Client: A phenylalanine on a loop of the target, known only as a cytoplasmic protein, sits between both chains of my antibody Fv.

The target sequence is: MKKILLVAFQGQPMCFIHVLLNGLELKTAGHECKIIIEGEATTLIPEIIKESHFLHGLYNQVKEAGLIEGVCKACSMKMQVFEQIEKTGLPLLDDMSGHPGMVKYIEKGFEIVNF

The starting design is: VH: EVQLVESGGGLVQPGGSLRLSCAASGFTFSDSTMNWVRQAPGKGLEWVGEIMSKRMRYTTHYAESVKGRFTISRDDSKNSLYLQMNSLKTEDTAVYYCARIDRNFFGDPDIKEGDHPWGQGTTVTVSS VL: DIVMTQTPLSLSVTPGQPASISCKSSQSVELDEDTDLLNWVLQKPGQSPQRLIYEAKNRDSGVPDRFSGSGSGTDFTLKISRVEAEDVGVYYCMQPLYSPTFGQGTKLEIK

The two are predicted to dock like this:
Amino acid sequence: MKKILLVAFQGQPMCFIHVLLNGLELKTAGHECKIIIEGEATTLIPEIIKESHFLHGLYNQVKEAGLIEGVCKACSMKMQVFEQIEKTGLPLLDDMSGHPGMVKYIEKGFEIVNF
Amino acid sequence: EVQLVESGGGLVQPGGSLRLSCAASGFTFSDSTMNWVRQAPGKGLEWVGEIMSKRMRYTTHYAESVKGRFTISRDDSKNSLYLQMNSLKTEDTAVYYCARIDRNFFGDPDIKEGDHPWGQGTTVTVSS
Amino acid sequence: DIVMTQTPLSLSVTPGQPASISCKSSQSVELDEDTDLLNWVLQKPGQSPQRLIYEAKNRDSGVPDRFSGSGSGTDFTLKISRVEAEDVGVYYCMQPLYSPTFGQGTKLEIK
Repeated sequence: MKKILLVAFQGQPMCFIHVLLNGLELKTAGHECKIIIEGEATTLIPEIIKESHFLHGLYNQVKEAGLIEGVCKACSMKMQVFEQIEKTGLPLLDDMSGHPGMVKYIEKGFEIVNF
Repeated sequence: EVQLVESGGGLVQPGGSLRLSCAASGFTFSDSTMNWVRQAPGKGLEWVGEIMSKRMRYTTHYAESVKGRFTISRDDSKNSLYLQMNSLKTEDTAVYYCARIDRNFFGDPDIKEGDHPWGQGTTVTVSS
Repeated sequence: DIVMTQTPLSLSVTPGQPASISCKSSQSVELDEDTDLLNWVLQKPGQSPQRLIYEAKNRDSGVPDRFSGSGSGTDFTLKISRVEAEDVGVYYCMQPLYSPTFGQGTKLEIK
């Protein structure tokens, strides 16, 4: 069993789809997977939660599978989407100067893959 | 040659149920997102919903007007698409088309130029 | 949902004359900086719909070169340089970027 942390930075939906698909594939294969949403990728969340968004159903599968570790708080504020993300109930991660820290995942044996 | 053939339409009373089928050939059905689109008499086209491929985890999306009442399913071994319609209303009266709509930006196969990936439609009439 | 607004809703055109149909989307249908996900679909009388133009400007195979698509972002146009009798039908713009939505349709008739 592998432990994989997927970190989404880019705001393009076509980049984000790979994070979602790999998350589900890892879980199906019996691996532990966590997803962190940072940078410009934070701007996708307010759009993806809309039922008309083409990633909406896939995103919900990922969320219902419990794979979303959280969203970078500082990035959400910088990208002016903090209030929208707060309403989602997703964890806002800020343990490293307002950003999610990586050391705790590394120490737990996670391999980090950035998208 | 791409072919999509709908069946299962008919006359049904409000509150009733009906199941539509669509048989597909001439393209890789299992890799393709499939759609239902309807057209009320004398009206424009209205998207009903979609079901994506296995690669996309069979994700479904529905128009608000049918959400909770209609269910889309597929059987890739039979190249078949289904629409289960429950709690039918007179507003659901329409010709129902089975169709492919461009989804190549998800990695679905391209709809080849010159293909007409719409069926001929099946008529559903909801009337008391 | 993305609302697609077509103008005009009806056209009556003398054969050989040009026709132009406008489509406005309530939000951008741009996938990336080079790609607008906007299709034009024709439904001829008694037939199922067929794609004419995809990604705003690409003609489908078998579509005559008198048809052209243009525009970007939220504003799109379908032009027919010389209308022929076989062009009658209802023209829809639609976007497949989100849950697909169609314009109201523009009925083209020969005068």

How do they meet?

Consultant: Everything I say about structures and outcomes comes from computed predictions, not measurements. Numbering runs sequentially along each chain; antibody residues carry VH or VL, and unprefixed residues are the target's.

Your phenylalanine is F54, surrounded by VH H61, VH F105, VH F106 and VL L97. The VL CDR3 lies along neighbouring S52 and H53, while the VH CDR2 covers a helical patch including I17, L21, L24 and L58. This design is the first incumbent, the best so far, on which each variant is built and against which it is judged.

Client: What happens with VH M52F, VH M56F and VL S99N?

Consultant: The variant underperforms in silico. In the incumbent, VH M56 rests on I17 and L21, VH M52 grazes F54, and VL S99 hydrogen-bonds to the S52 backbone. Rigid rings may fit less well than flexible methionines, but the variant has no reliable pose, and no single mutation can be blamed.

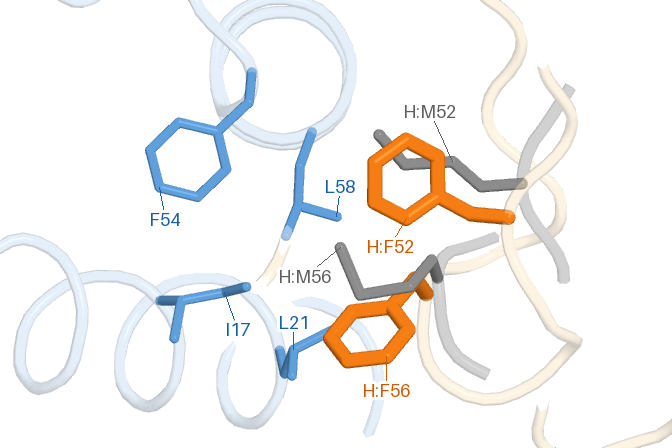
VH M56F and VH M52F beside target I17, L21, F54 and L58, with old side chains gray, new ones orange and target residues blue. Here and below, any dashes link polar atoms that lie close in one sampled model; the text goes by what most predictions agree on, which may be fewer bonds.

Client: And VL L97W with VL S99T?

Consultant: That pair is expected to reduce affinity. It enlarges both the leucine against F54 and the serine against S52. Crowding is plausible, though the new contacts are uncertain.

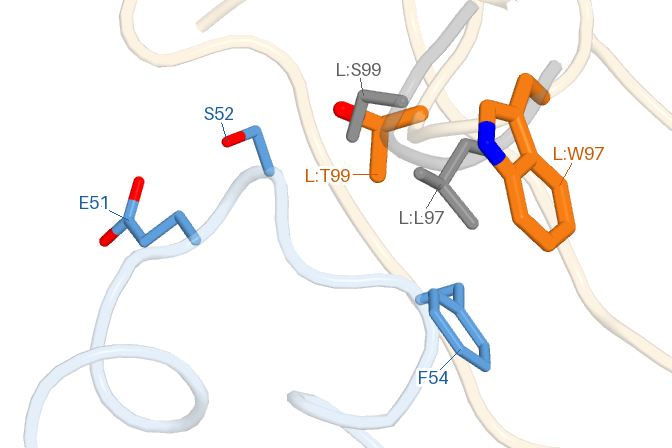
VL S99T and VL L97W near target E51, S52 and F54.

Client: How about VH F105M, VL Y98I and VL S99Y?

Consultant: Together they underperform in silico. They remove one ring from M14 and F54 and another from S52 and H53, while putting a ring in place of a small serine. Without a dependable pose, I cannot say which matters.

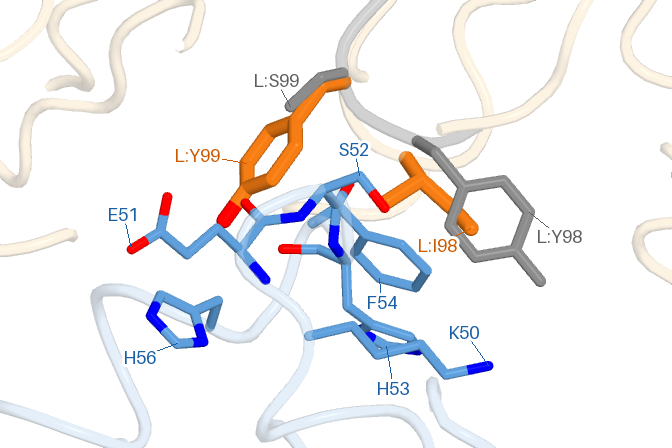
VL Y98I and VL S99Y, laid onto the incumbent's pose, near target K50 through F54 and H56.

Client: What of VL L31V with VL S99T?

Consultant: Predicted affinity is about unchanged, so the incumbent stays. VL L31, in CDR1, only brushes M14, and threonine retains the hydroxyl that serine offers near S52. Both changes may be mild, although the variant's placement is unresolved.

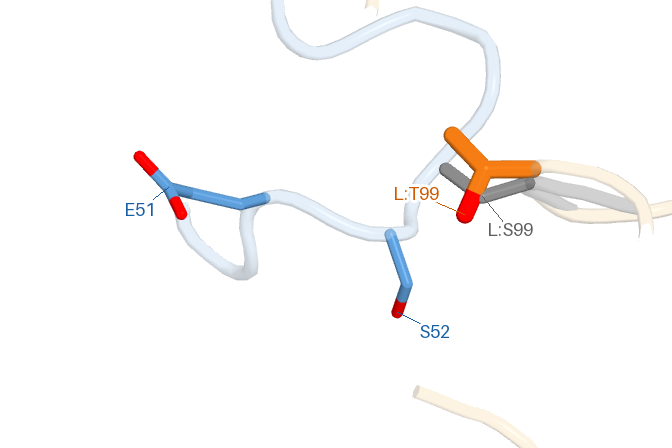
VL S99T beside target E51 and S52.

Client: What does VH R57N do alone?

Consultant: It is expected to reduce affinity. The CDR2 arginine lies across L24 and L58 and hydrogen-bonds to T28, with a backbone hydrogen bond to Q61. Asparagine is probably too short and polar to cover those leucines, but no trustworthy pose confirms this.

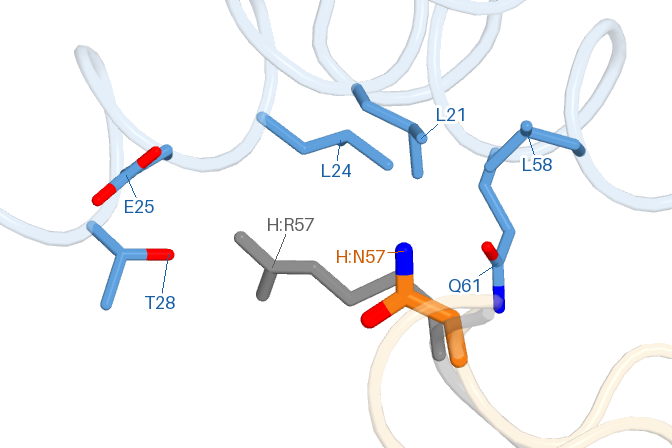
VH R57N among target L21, L24, E25, T28, L58 and Q61.

Client: And VH R57Q with VL Y98L and VL S99Y?

Consultant: This variant underperforms in silico. Glutamine has less reach than arginine toward the helical patch, and both VL residues along S52 change too. Either region could be responsible, as the new arrangement is unclear.

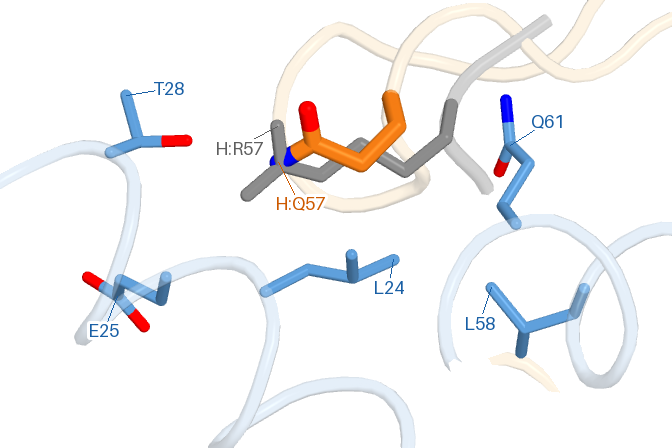
VH R57Q near target L24, E25, T28, L58 and Q61.

Client: Suppose we combine VH R57L, VH T59V and VH F106W?

Consultant: Expect reduced affinity. Leucine and valine cannot make the side-chain hydrogen bonds their predecessors offer T28 and Q61, and tryptophan adds bulk beside F54. Those are possible costs only, since the variant cannot be placed with confidence.

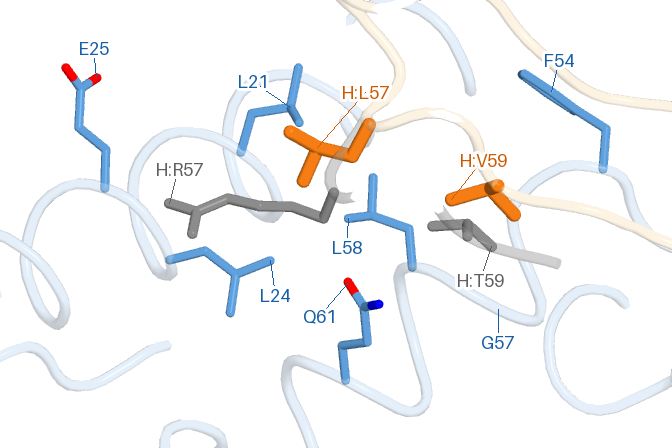
VH R57L and VH T59V with target L21, L24, E25, F54, G57, L58 and Q61.

Client: What about VH R57Y, VH F106M and VL Y98T?

Consultant: This combination outperforms in silico and becomes the incumbent, with all three mutations carried forward. VH Y57 keeps the contacts with L24, L58 and Q61, adds L21, and hydrogen-bonds to the E25 backbone instead of T28. A broad ring with a polar tip plausibly suits leucines bordered by polar groups.

VH M106, in CDR3, meets L21 where the phenylalanine meets F54. VL T98 keeps S52 but loses H53. Elsewhere, VL L31 settles against M14, and VL S99 loses one hydrogen bond to S52. The gain belongs to the set, and not every member need help.

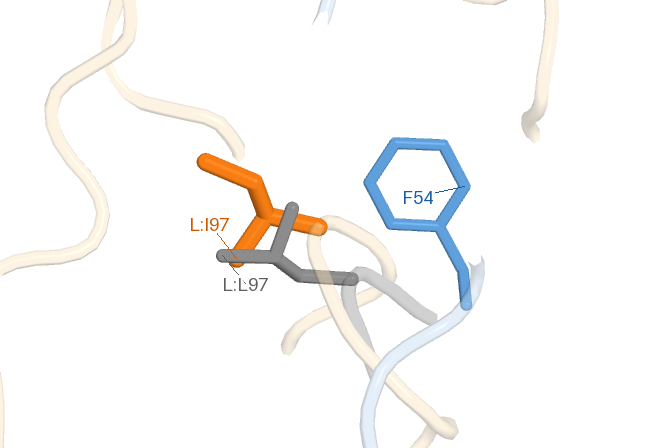
VL L97I beside target F54.

Client: And VH F105Y?

Consultant: It performs on a par in silico and is not kept. Both rings touch M14 and F54 from this CDR3 position, but tyrosine loses I17, and its hydroxyl finds no evident target partner.

Client: Going back to the starting design, how does VL L97I compare with it?

Consultant: It underperforms the start in silico. Leucine lies against F54, and isoleucine is the same size but branches nearer the backbone. Shape therefore seems to matter here, though the new contacts are unknown.

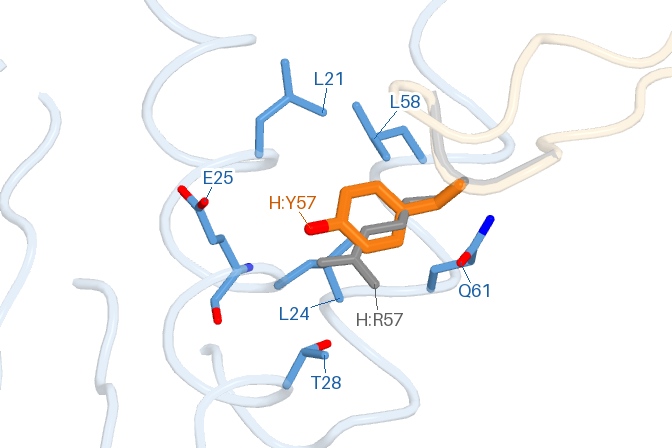
VH R57Y among target L21, L24, E25, T28, L58 and Q61.



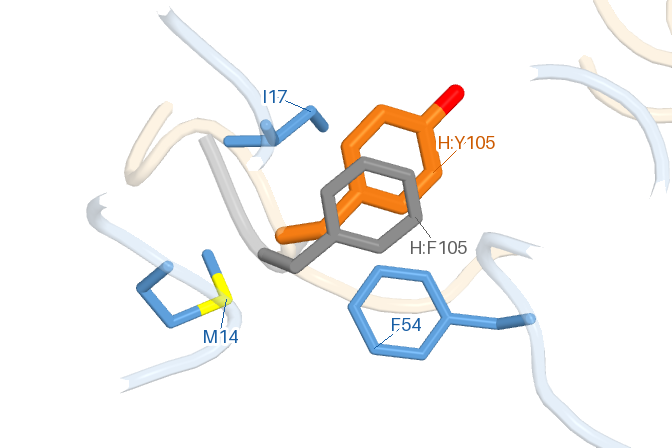
VH F105Y near target M14, I17 and F54.

Client: On the incumbent carrying VH R57Y, VH F106M and VL Y98T, what does VL S99F do?

Consultant: It is expected to reduce affinity sharply. The serine sits against S52, with the two backbones hydrogen-bonded. Such a close approach may leave little room for a phenyl ring, although no credible pose shows a clash.

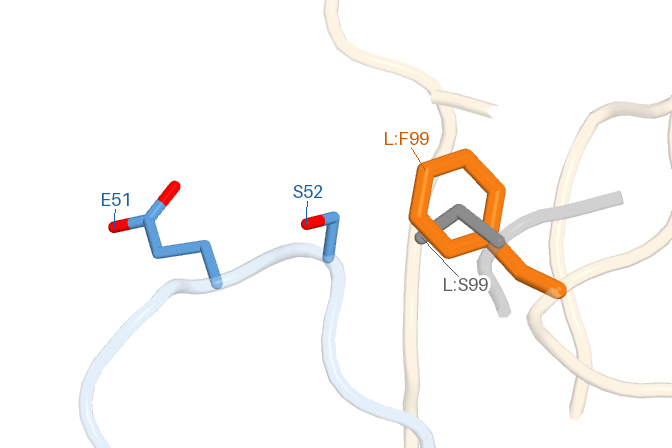
VL S99F beside target E51 and S52.

Client: And VL S99L?

Consultant: Leucine underperforms in silico, less severely than phenylalanine. It still touches S52, but the backbone hydrogen bond disappears. VL T98 shifts from S52 to F54, and VH Y57 loses L58, while VH H61 gains a hydrogen bond to the F54 backbone. The extra bulk appears to disturb the seating of both chains.

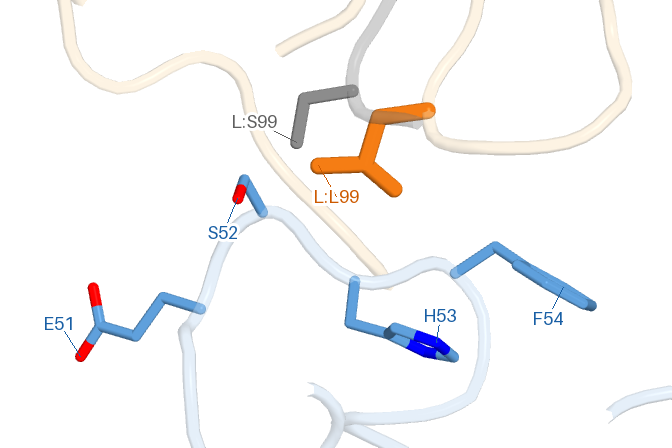
VL S99L near target E51, S52, H53 and F54.

Client: How does VL T98Y fare?

Consultant: Restoring the starting tyrosine is expected to enhance affinity, and this variant becomes the incumbent. Threonine reaches only S52, whereas the ring spans S52 and H53. That wider coverage probably explains the gain, and suggests that the earlier triple mutation succeeds despite its threonine.

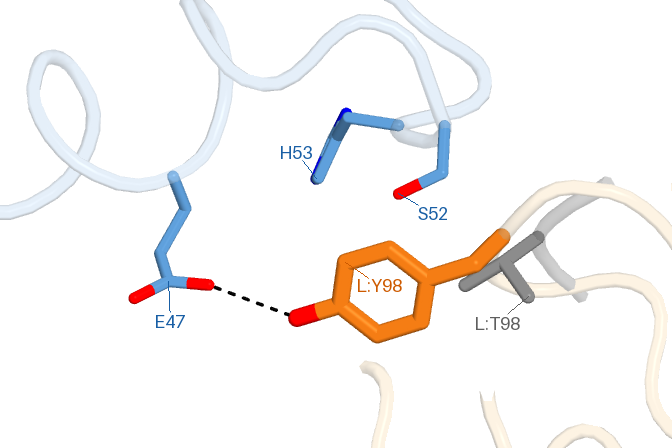
VL T98Y with target E47, S52 and H53.

Client: What about VH T59K?

Consultant: It underperforms in silico by a wide margin. The CDR2 threonine nestles against G57 and hydrogen-bonds to Q61. Glycine lets a partner come very close to the helix, so a long, charged lysine may not fit. That remains an inference, because the variant's pose is uncertain.

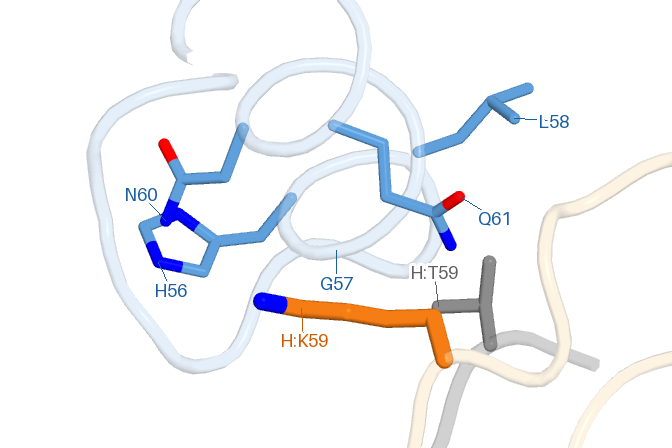
VH T59K, laid onto the incumbent's pose, near target H56, G57, L58, N60 and Q61.

Client: And VH F105L with VL P96I?

Consultant: The pair outperforms in silico and is carried forward. Leucine keeps the phenylalanine's contact with F54. In the VL CDR3, proline has no steady target contact and isoleucine just skims F54. VL S99 also loses its packing against S52, while keeping the backbone bond. These contacts do not explain the gain, and neither mutation can be credited alone.

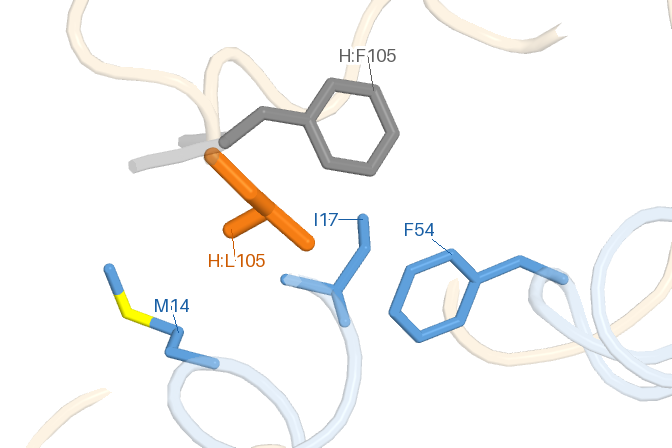
VH F105L near target M14, I17 and F54.

Client: Which design is best overall?

Consultant: That incumbent, which differs from the start by VH R57Y, VH F105L, VH F106M and VL P96I. It far outperforms the start in silico, with moderate confidence in its modelled interface.

Its sequence is: VH: EVQLVESGGGLVQPGGSLRLSCAASGFTFSDSTMNWVRQAPGKGLEWVGEIMSKRMYYTTHYAESVKGRFTISRDDSKNSLYLQMNSLKTEDTAVYYCARIDRNLMGDPDIKEGDHPWGQGTTVTVSS VL: DIVMTQTPLSLSVTPGQPASISCKSSQSVELDEDTDLLNWVLQKPGQSPQRLIYEAKNRDSGVPDRFSGSGSGTDFTLKISRVEAEDVGVYYCMQILYSPTFGQGTKLEIK

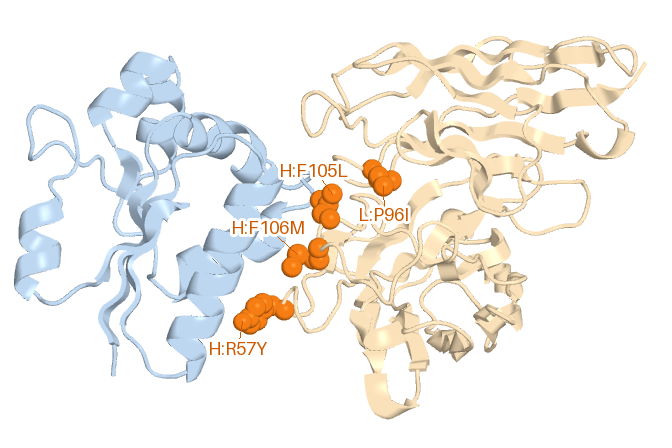
The whole final complex, with the target pale blue, the binder pale orange and side chains that differ from the start as orange spheres.

Client: So what does this target want from a binder?

Consultant: The predictions favor well-shaped hydrophobic side chains around F54, namely VL L97, VL L31 and VH L105, joined by VH H61 and VH R103. On the helical patch they favor tyrosine at VH 57, covering L21, L24 and L58, in combination with flexible methionines at VH 56 and VH 106. Along the target loop, they favor tyrosine at VL 98, which spans S52 and H53 and hydrogen-bonds to E47 in the final model, and a small residue at VL 99 that preserves backbone pairing with S52. A compact threonine at VH 59 suits G57, and framework VH K67 forms a salt bridge with E51, though no variant tests it.

They argue against asparagine at VH 57, isoleucine at VL 97 and threonine at VL 98, and most strongly against large side chains at the close approaches, VH 59 and VL 99.